The target is ribosomal RNA-processing protein 8 from Amorphochlora amoebiformis.

Target sequence: MLVIDPFRRSRQHNQAMQKKVESVGGADVVTSMSVLNVLPTDSDCLDHIRVCWKAAKPNGLVFFKVWAGSWPMRGTGQGQIHKSKNIWQNNRWASEFKWMITKVFGKNALIFIENNLNLIVVKKAL

Starting minibinder: SSLSESEEQDEFARRPRRALRAVFRAARDAEGVDYDDEELVMMLAREVAPGKFVLLFTSGFGRR

This is the structural model for those sequences.
């Protein structure tokens, strides 16, 4: 398993991991955990989804897991700075990211959504 | 032999849905163990795609 973490790992480490993934033709499974909910704009979210798409092999699976916040903000779709001024939090359900995921993966992409886990699983086409 | 788009979605969804049930049973049967969301998703990934190459993107800030 390879890890990319823009908050706790160096840019140099993350770039090296990205190059390693590219050298083997992509990952069979890409997981994105609590990344989309901390990105301040839809453009940032789309850029991340594109990175995940590129990192996956053809026919590979991509898992998007988000934290939708806690009560009473959970699922409201409202953004806030959480715990510190440098940590953005969108209180969106995973399903609210679906349109961005399908924009990148294709409108006909095979997709599974489990709202109880705020989880989306999508298949990269051949 | 092509399936309709709805049939392809249903077929695709069967495997992760079945894997989720297995993961939730395992987590319930492990009384006193509190799996966080990252652990549950990684268990699901291993159930859906055993022995496969996994890349993880994380912020480290996720809680359920």
């Amino acid at each position: 398993m390879l890890v990319i973490d823009p908050f706790r790992r160096s840019r140099q480490h993350n770039q090296a991991m990205q190059k390693k993934v590219e050298s083997v033709g992509g990952a069979d499974v890409v997981t994105s955990m609590s990344v989309l909910n901390v990105l301040p704009t839809d453009s940032d979210c789309l850029d991340h989804i594109r990175v995940c798409w590129k990192a996956a092999k053809p026919n590979g699976l991509v898992f998007f897991k988000v934290w939708a916040g806690s009560w009473p903000m959970r699922g409201t779709g409202q953004g806030q700075i959480h715990k510190s001024k440098n940590i953005w939090q969108n209180n969106r359900w995973a399903s609210e990211f679906k349109w961005m995921i399908t924009k990148v993966f294709g409108k006909n992409a095979l997709i599974f959504i489990e709202n109880n886990l705020n989880l989306i699983v999508v298949k990269k086409a051949l | 032999s092509s399936l309709s788009e709805s049939e392809e979605q249903d077929e695709f969804a069967r495997r992760p849905r079945r894997a989720l049930r297995a993961v939730f049973r395992a987590a319930r049967d492990a009384e006193g163990v509190d799996y966080d969301d990252e652990e549950l998703v990684m268990m699901l990934a291993r159930e859906v795609a055993p022995g496969k190459f996994v890349l993880l993107f994380t912020s480290g800030f996720g809680r359920r």

All structures and binding effects here are model predictions, and experiments might show something different.

Would you expect the replacement L56V to help this binder engage the target?

Prediction: No, engagement seems unaffected, and the starting design remains the reference, the design to beat. On the binder's strand, valine gives up leucine's contact with target T31 and picks up V3, still touching M1 and M33. The backbone hydrogen bonds to target L2 and I4 survive, which may be why either greasy side chain serves.

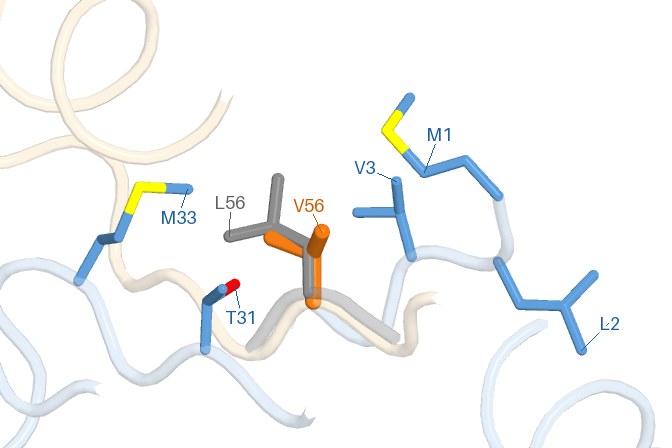
L56V near target M1, L2, V3, T31 and M33, with the old side chain gray, the new one orange and target residues blue. Here and below, any dashes link polar atoms that lie close in one sampled model; the text goes by what most predictions agree on, which may be fewer bonds.

Is the pair L20Q and E38R favourable or unfavourable for binding?

Prediction: Unfavourable, so both are dropped. In the reference, L20 on the binder's first helix lies against target F112 and E114, and E38 on the second helix meets target M33. The variant cannot be placed reliably on the target. Making a greasy contact polar could be costly, as could reversing a charge, and this trial cannot separate the two.

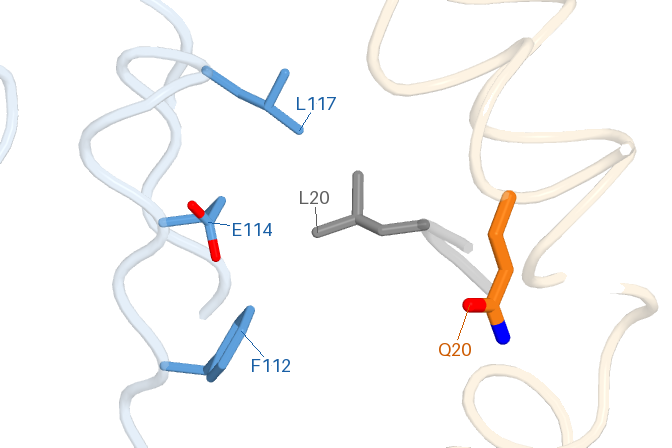
L20Q with target F112, E114 and L117.

How does D36S change binding to the target?

Prediction: It boosts binding, and the variant becomes the reference. Neither aspartate nor serine at this loop position holds a steady contact with the target, so the contacts do not explain the gain. Removing a negative charge just before the binder's acidic D37 and E38 might help the second helix settle.

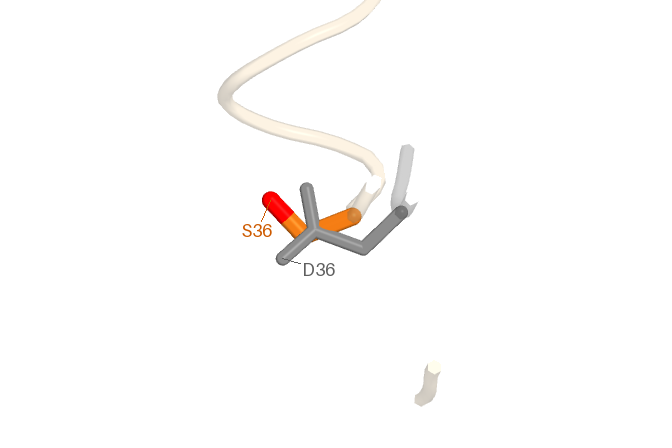
D36S, with no target residue close enough to be drawn.

True or false: is the L55F variant expected to bind less tightly than the reference?

Prediction: True, it binds less tightly, and leucine stays. From the binder's strand, L55 nestles among target L2, I4 and V21. Phenylalanine keeps these and also reaches target M17 and A55, but one hydrogen bond to target T31 goes, as does binder V54's contact with target M1. The ring may be bulky enough to disturb the strand's seating despite touching more.

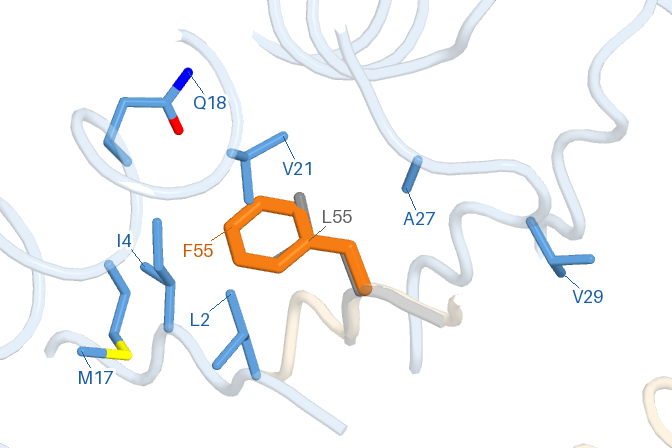
L55F among target L2, I4, M17 and V21.

In terms of binding, is F61Y an improvement or a regression over the reference?

Prediction: Neither; it performs on par and is not kept. In the binder's tail, either ring rests against target F7 and I87, with tyrosine trading target K85 for V38. The aromatic contact seems to be what counts, and the added hydroxyl brings no evident benefit.

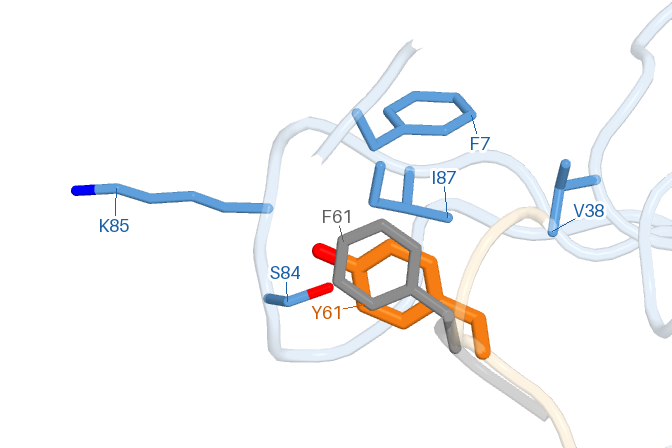
F61Y beside target F7, V38, K85 and I87.

Would you expect F12L to help the binder engage the target?

Prediction: No, it should hinder engagement, so F12 is retained. This ring on the first helix sits against target L61, L110, I111 and K123, whereas leucine finds no lasting contact. Binder Q9 also loses its hydrogen bond to target I111, and a new salt bridge from binder R17 to target E114 does not compensate. Leucine is probably too small to span this largely hydrophobic patch.

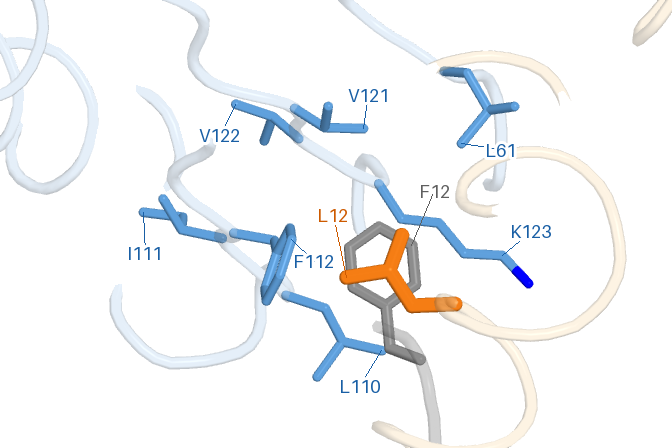
F12L with target L61, L110, I111, F112 and K123.

Are M42F and R63H together favourable or unfavourable for binding?

Prediction: Unfavourable, and neither is carried forward. Position 42 on the binder's second helix touches target M1 before and after. In the tail, histidine lies more fully against target W67 than arginine does. The contacts offer no explanation; a rigid ring at 42 or the loss of charge at 63 could be responsible.

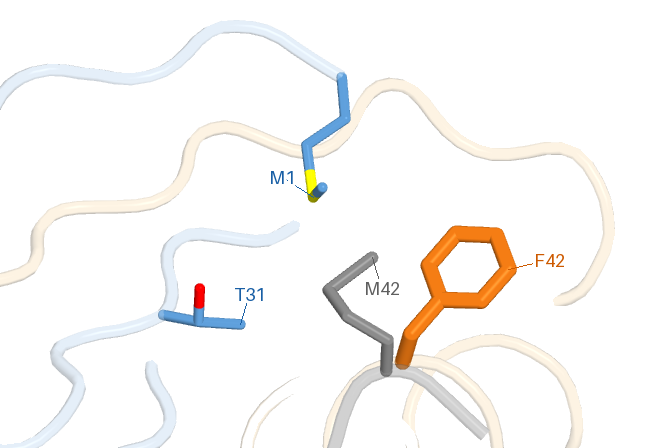
M42F near target M1 and T31.

How does combining F12M with L44R change binding?

Prediction: It erodes binding severely, and the reference stands. The variant has no dependable position on the target. It removes the binder's ring from the patch around target L61 and L110, and puts a charge where L44, on the second helix, covers target F63. Both plausibly spoil hydrophobic packing, though their shares are unknown.

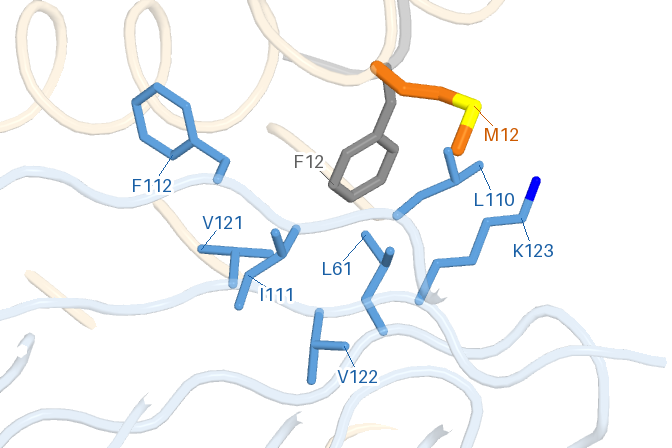
F12M with target L61, L110, I111 and K123, the variant laid onto the earlier design's pose.

True or false: is the variant with E8L and K52L expected to bind less tightly than the reference?

Prediction: True, by a wide margin, so it is discarded. Binder E8, on the first helix, only grazes target L110, while K52, in the loop before the strand, lies against target D28. With both turned to leucine, no trustworthy complex emerges. Losing a positive charge beside that aspartate could matter, but so could losing the glutamate.

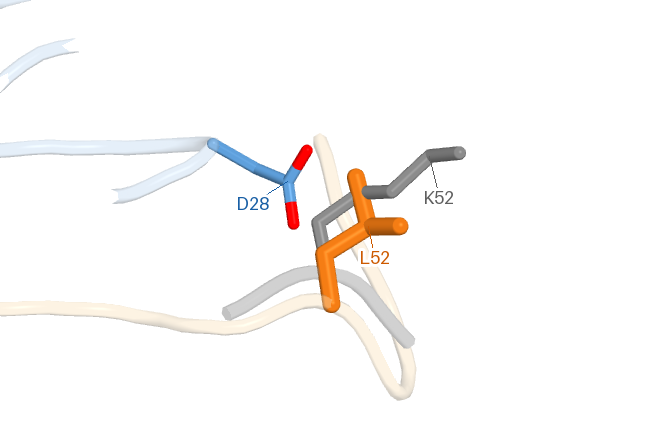
K52L beside target D28.

For binding, is G62S an improvement or a regression?

Prediction: A regression, and glycine stays. This residue in the binder's tail brushes target S34 and W67; serine brushes only S34, and binder E38 slips off target M33. Such faint contacts say little, but glycine may allow a backbone bend that serine adopts less easily.

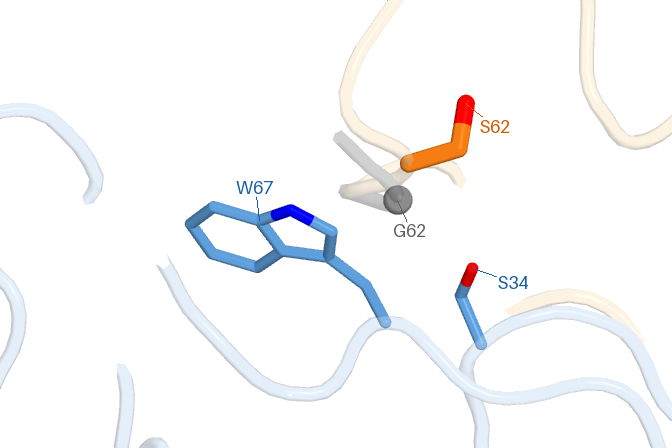
G62S near target S34 and W67.

Would you expect Q9E to help the binder engage the target?

Prediction: No, it should hinder engagement, and it is rejected. From the first helix, Q9 hydrogen-bonds to the backbone of target A109 and I111 and leans on L110. Glutamate loses those bonds and scarcely reaches L110. Although similar in shape, it lacks the amide that donates hydrogen bonds to backbone carbonyls, which is the likely cause.

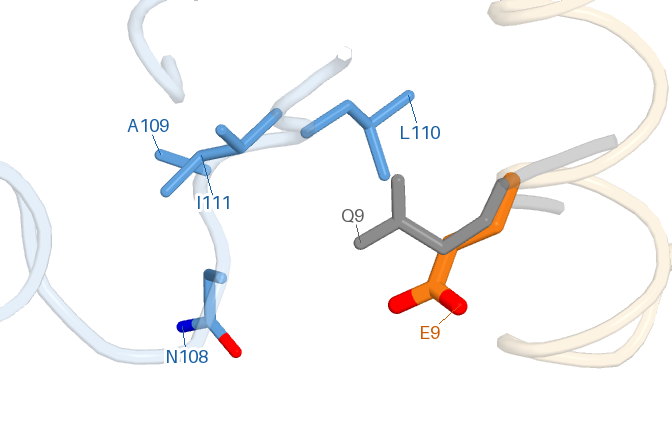
Q9E with target A109, L110 and I111.

Is the pair E5Q and K52E favourable or unfavourable for binding?

Prediction: Unfavourable, so the reference is unchanged. Binder position 5, early in the first helix, skims target N108 either way. E52 still touches target D28, but now sets one negative charge against another. Repulsion is a reasonable suspect, and both variants lacking K52 fare worse, though each carries a second replacement.

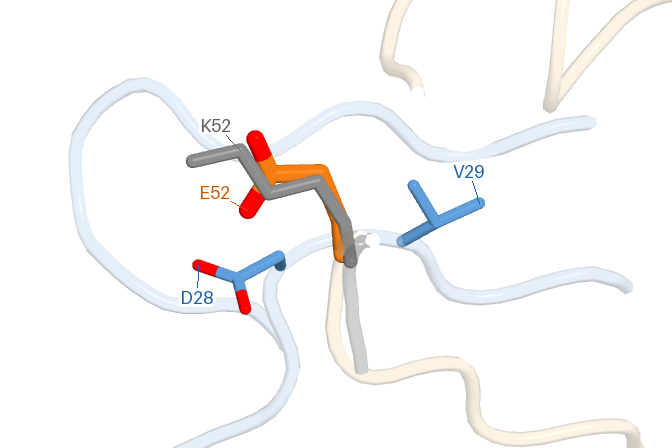
K52E next to target D28 and V29.

How does F24N change binding to the target?

Prediction: It boosts binding greatly, and this variant, which also carries D36S, becomes the reference. F24 on the first helix touches target L117, while asparagine has no stable target contact. Instead, binder D37, L40 and V41 close in on L117, although some other contacts lapse, including D37's with target K65. The ring may have been keeping the second helix from a better fit.

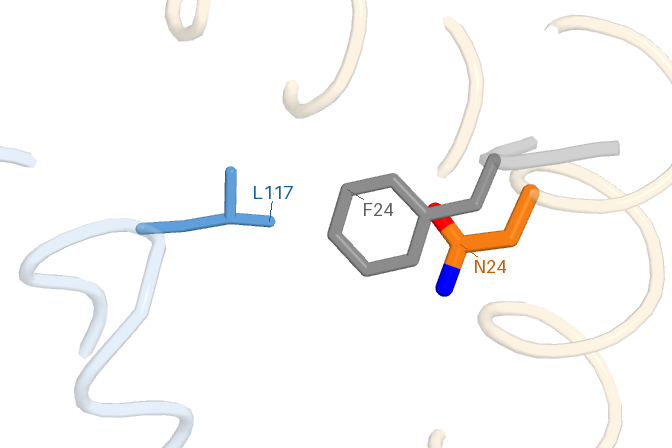
F24N near target L117.

True or false: is the E8R variant expected to bind less tightly than the reference?

Prediction: True, much less tightly, so E8 stays. Both side chains hardly touch target L110, yet binder D37, L40 and V41 all lose target L117, while binder F12 gains target F112, V121 and V122. The binder appears to shift as a whole. Since the variant containing E8L also fares badly, the negative charge may matter indirectly.

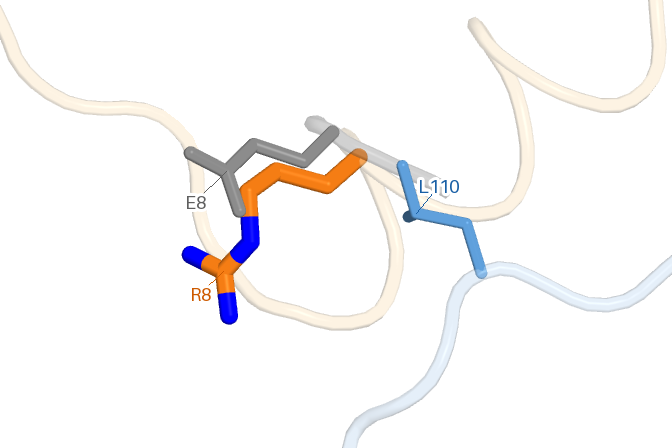
E8R beside target L110.

For binding, is the variant with N24R and L56V an improvement or a regression?

Prediction: An improvement, and both replacements enter the reference. Where asparagine has no steady partner, R24 lightly reaches target E114, N116 and L117. V56 keeps its backbone bonds and touches target M1 and V3 but releases T31 and M33, while binder E38 regains M33. L56V alone is neutral in the starting design, hinting that arginine helps, perhaps through attraction to E114, but no trial isolates it.

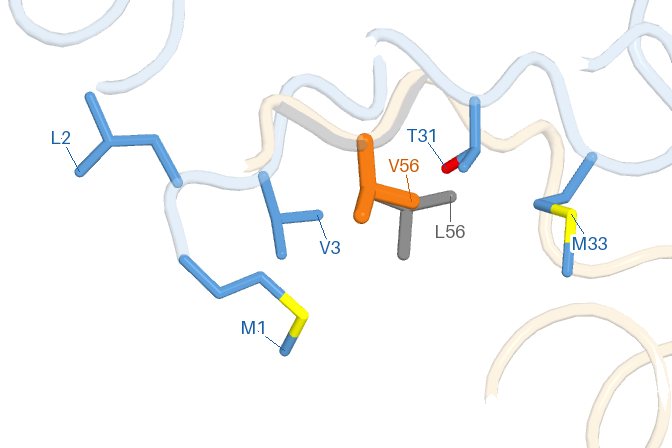
L56V with target M1, L2, V3, T31 and M33.

Would you expect R17E with L40N to help the binder engage the target?

Prediction: No, it should hinder engagement badly, and both are dropped. Binder R17 on the first helix only just meets target F112, and L40 on the second rests on target L117. The variant cannot be positioned with any certainty. Asparagine may forfeit the greasy contact, and glutamate may be repelled by target E114; either could contribute.

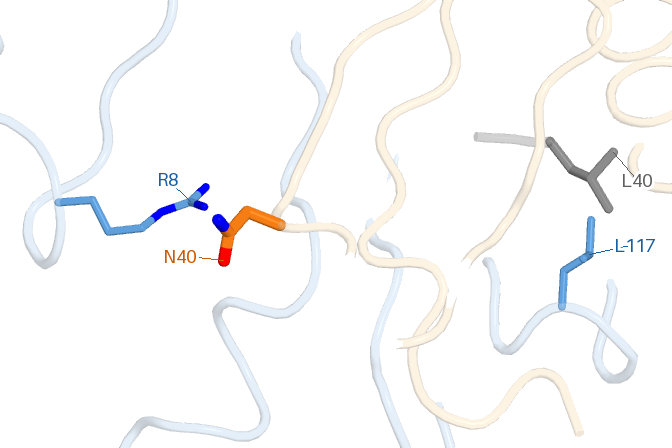
L40N near target R8 and L117, the variant laid onto the earlier design's pose.

Is L44Q favourable or unfavourable for binding?

Prediction: Strongly unfavourable, so leucine remains. Binder L44 covers target F63, and this single replacement leaves no credible bound arrangement. Together with the earlier variant containing L44R, it suggests that the position needs a hydrophobic side chain, as a polar one would have to shed water against an aromatic ring with little in return.

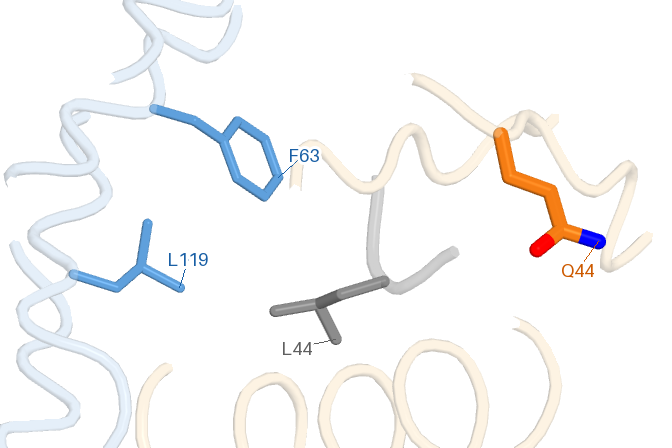
L44Q with target F63 and L119, the variant laid onto the earlier design's pose.

How does V54R change binding to the target?

Prediction: It leaves binding about as is, and the replacement is not kept. Arginine preserves this strand position's backbone bond with target L2 and its contact with target V29, although binder V56 loses target V3. The position probably works mainly through its backbone, leaving room for a long charged side chain.

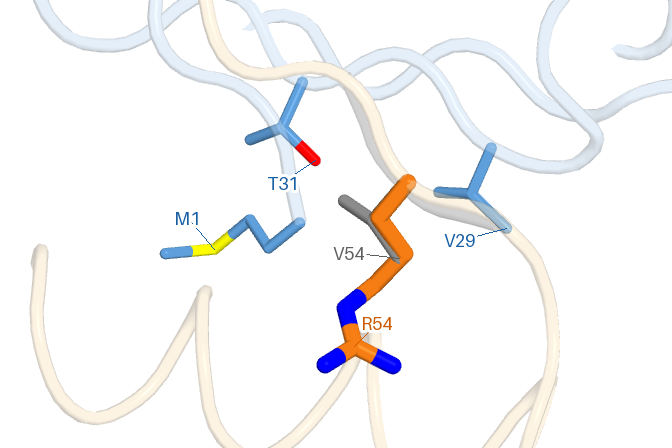
V54R near target M1, V29 and T31.

The best design overall carries F24R, D36S and L56V. It is predicted to bind far better than the starting design, with a confidently modelled interface.

Final minibinder: SSLSESEEQDEFARRPRRALRAVRRAARDAEGVDYSDEELVMMLAREVAPGKFVLVFTSGFGRR

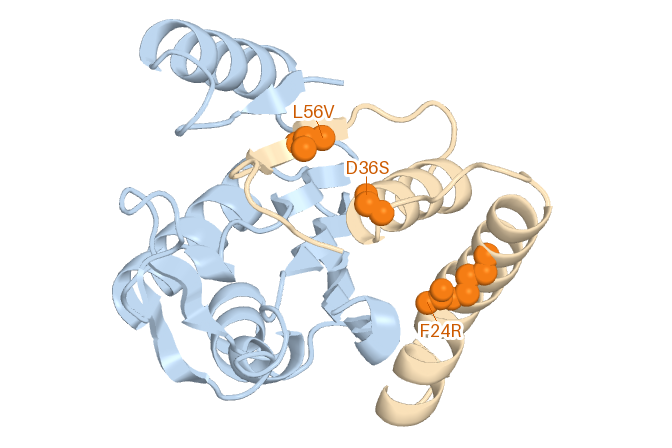
The final complex, with the target pale blue, the binder pale orange and side chains that differ from the start as orange spheres.

What does this target want from a binder?

The predictions favor a strand, binder F53 to T58, whose backbone pairs with target L2 and I4 on one side and D28 to M33 on the other. Binder F53, L55 and F57 supply hydrophobic packing, with leucine preferred to phenylalanine at 55. There is latitude at 54, at 56 and between aromatic rings at 61.

On the binder's helices, they favor an amide at 9 for the target backbone at A109 and I111, an aromatic ring at 12 for the patch around target L61 and L110, and leucine at 44 against target F63. A polar residue at 24 does better than phenylalanine, apparently letting binder L40 and V41 reach target L117.

Serine at binder position 36, glutamate at 8 and glycine at 62 are also preferred despite little or no direct contact, as is, less certainly, lysine at 52 beside target D28. The predictions argue against shrinking F12, making L44 polar, turning Q9 into an acid or reversing the charge of E8.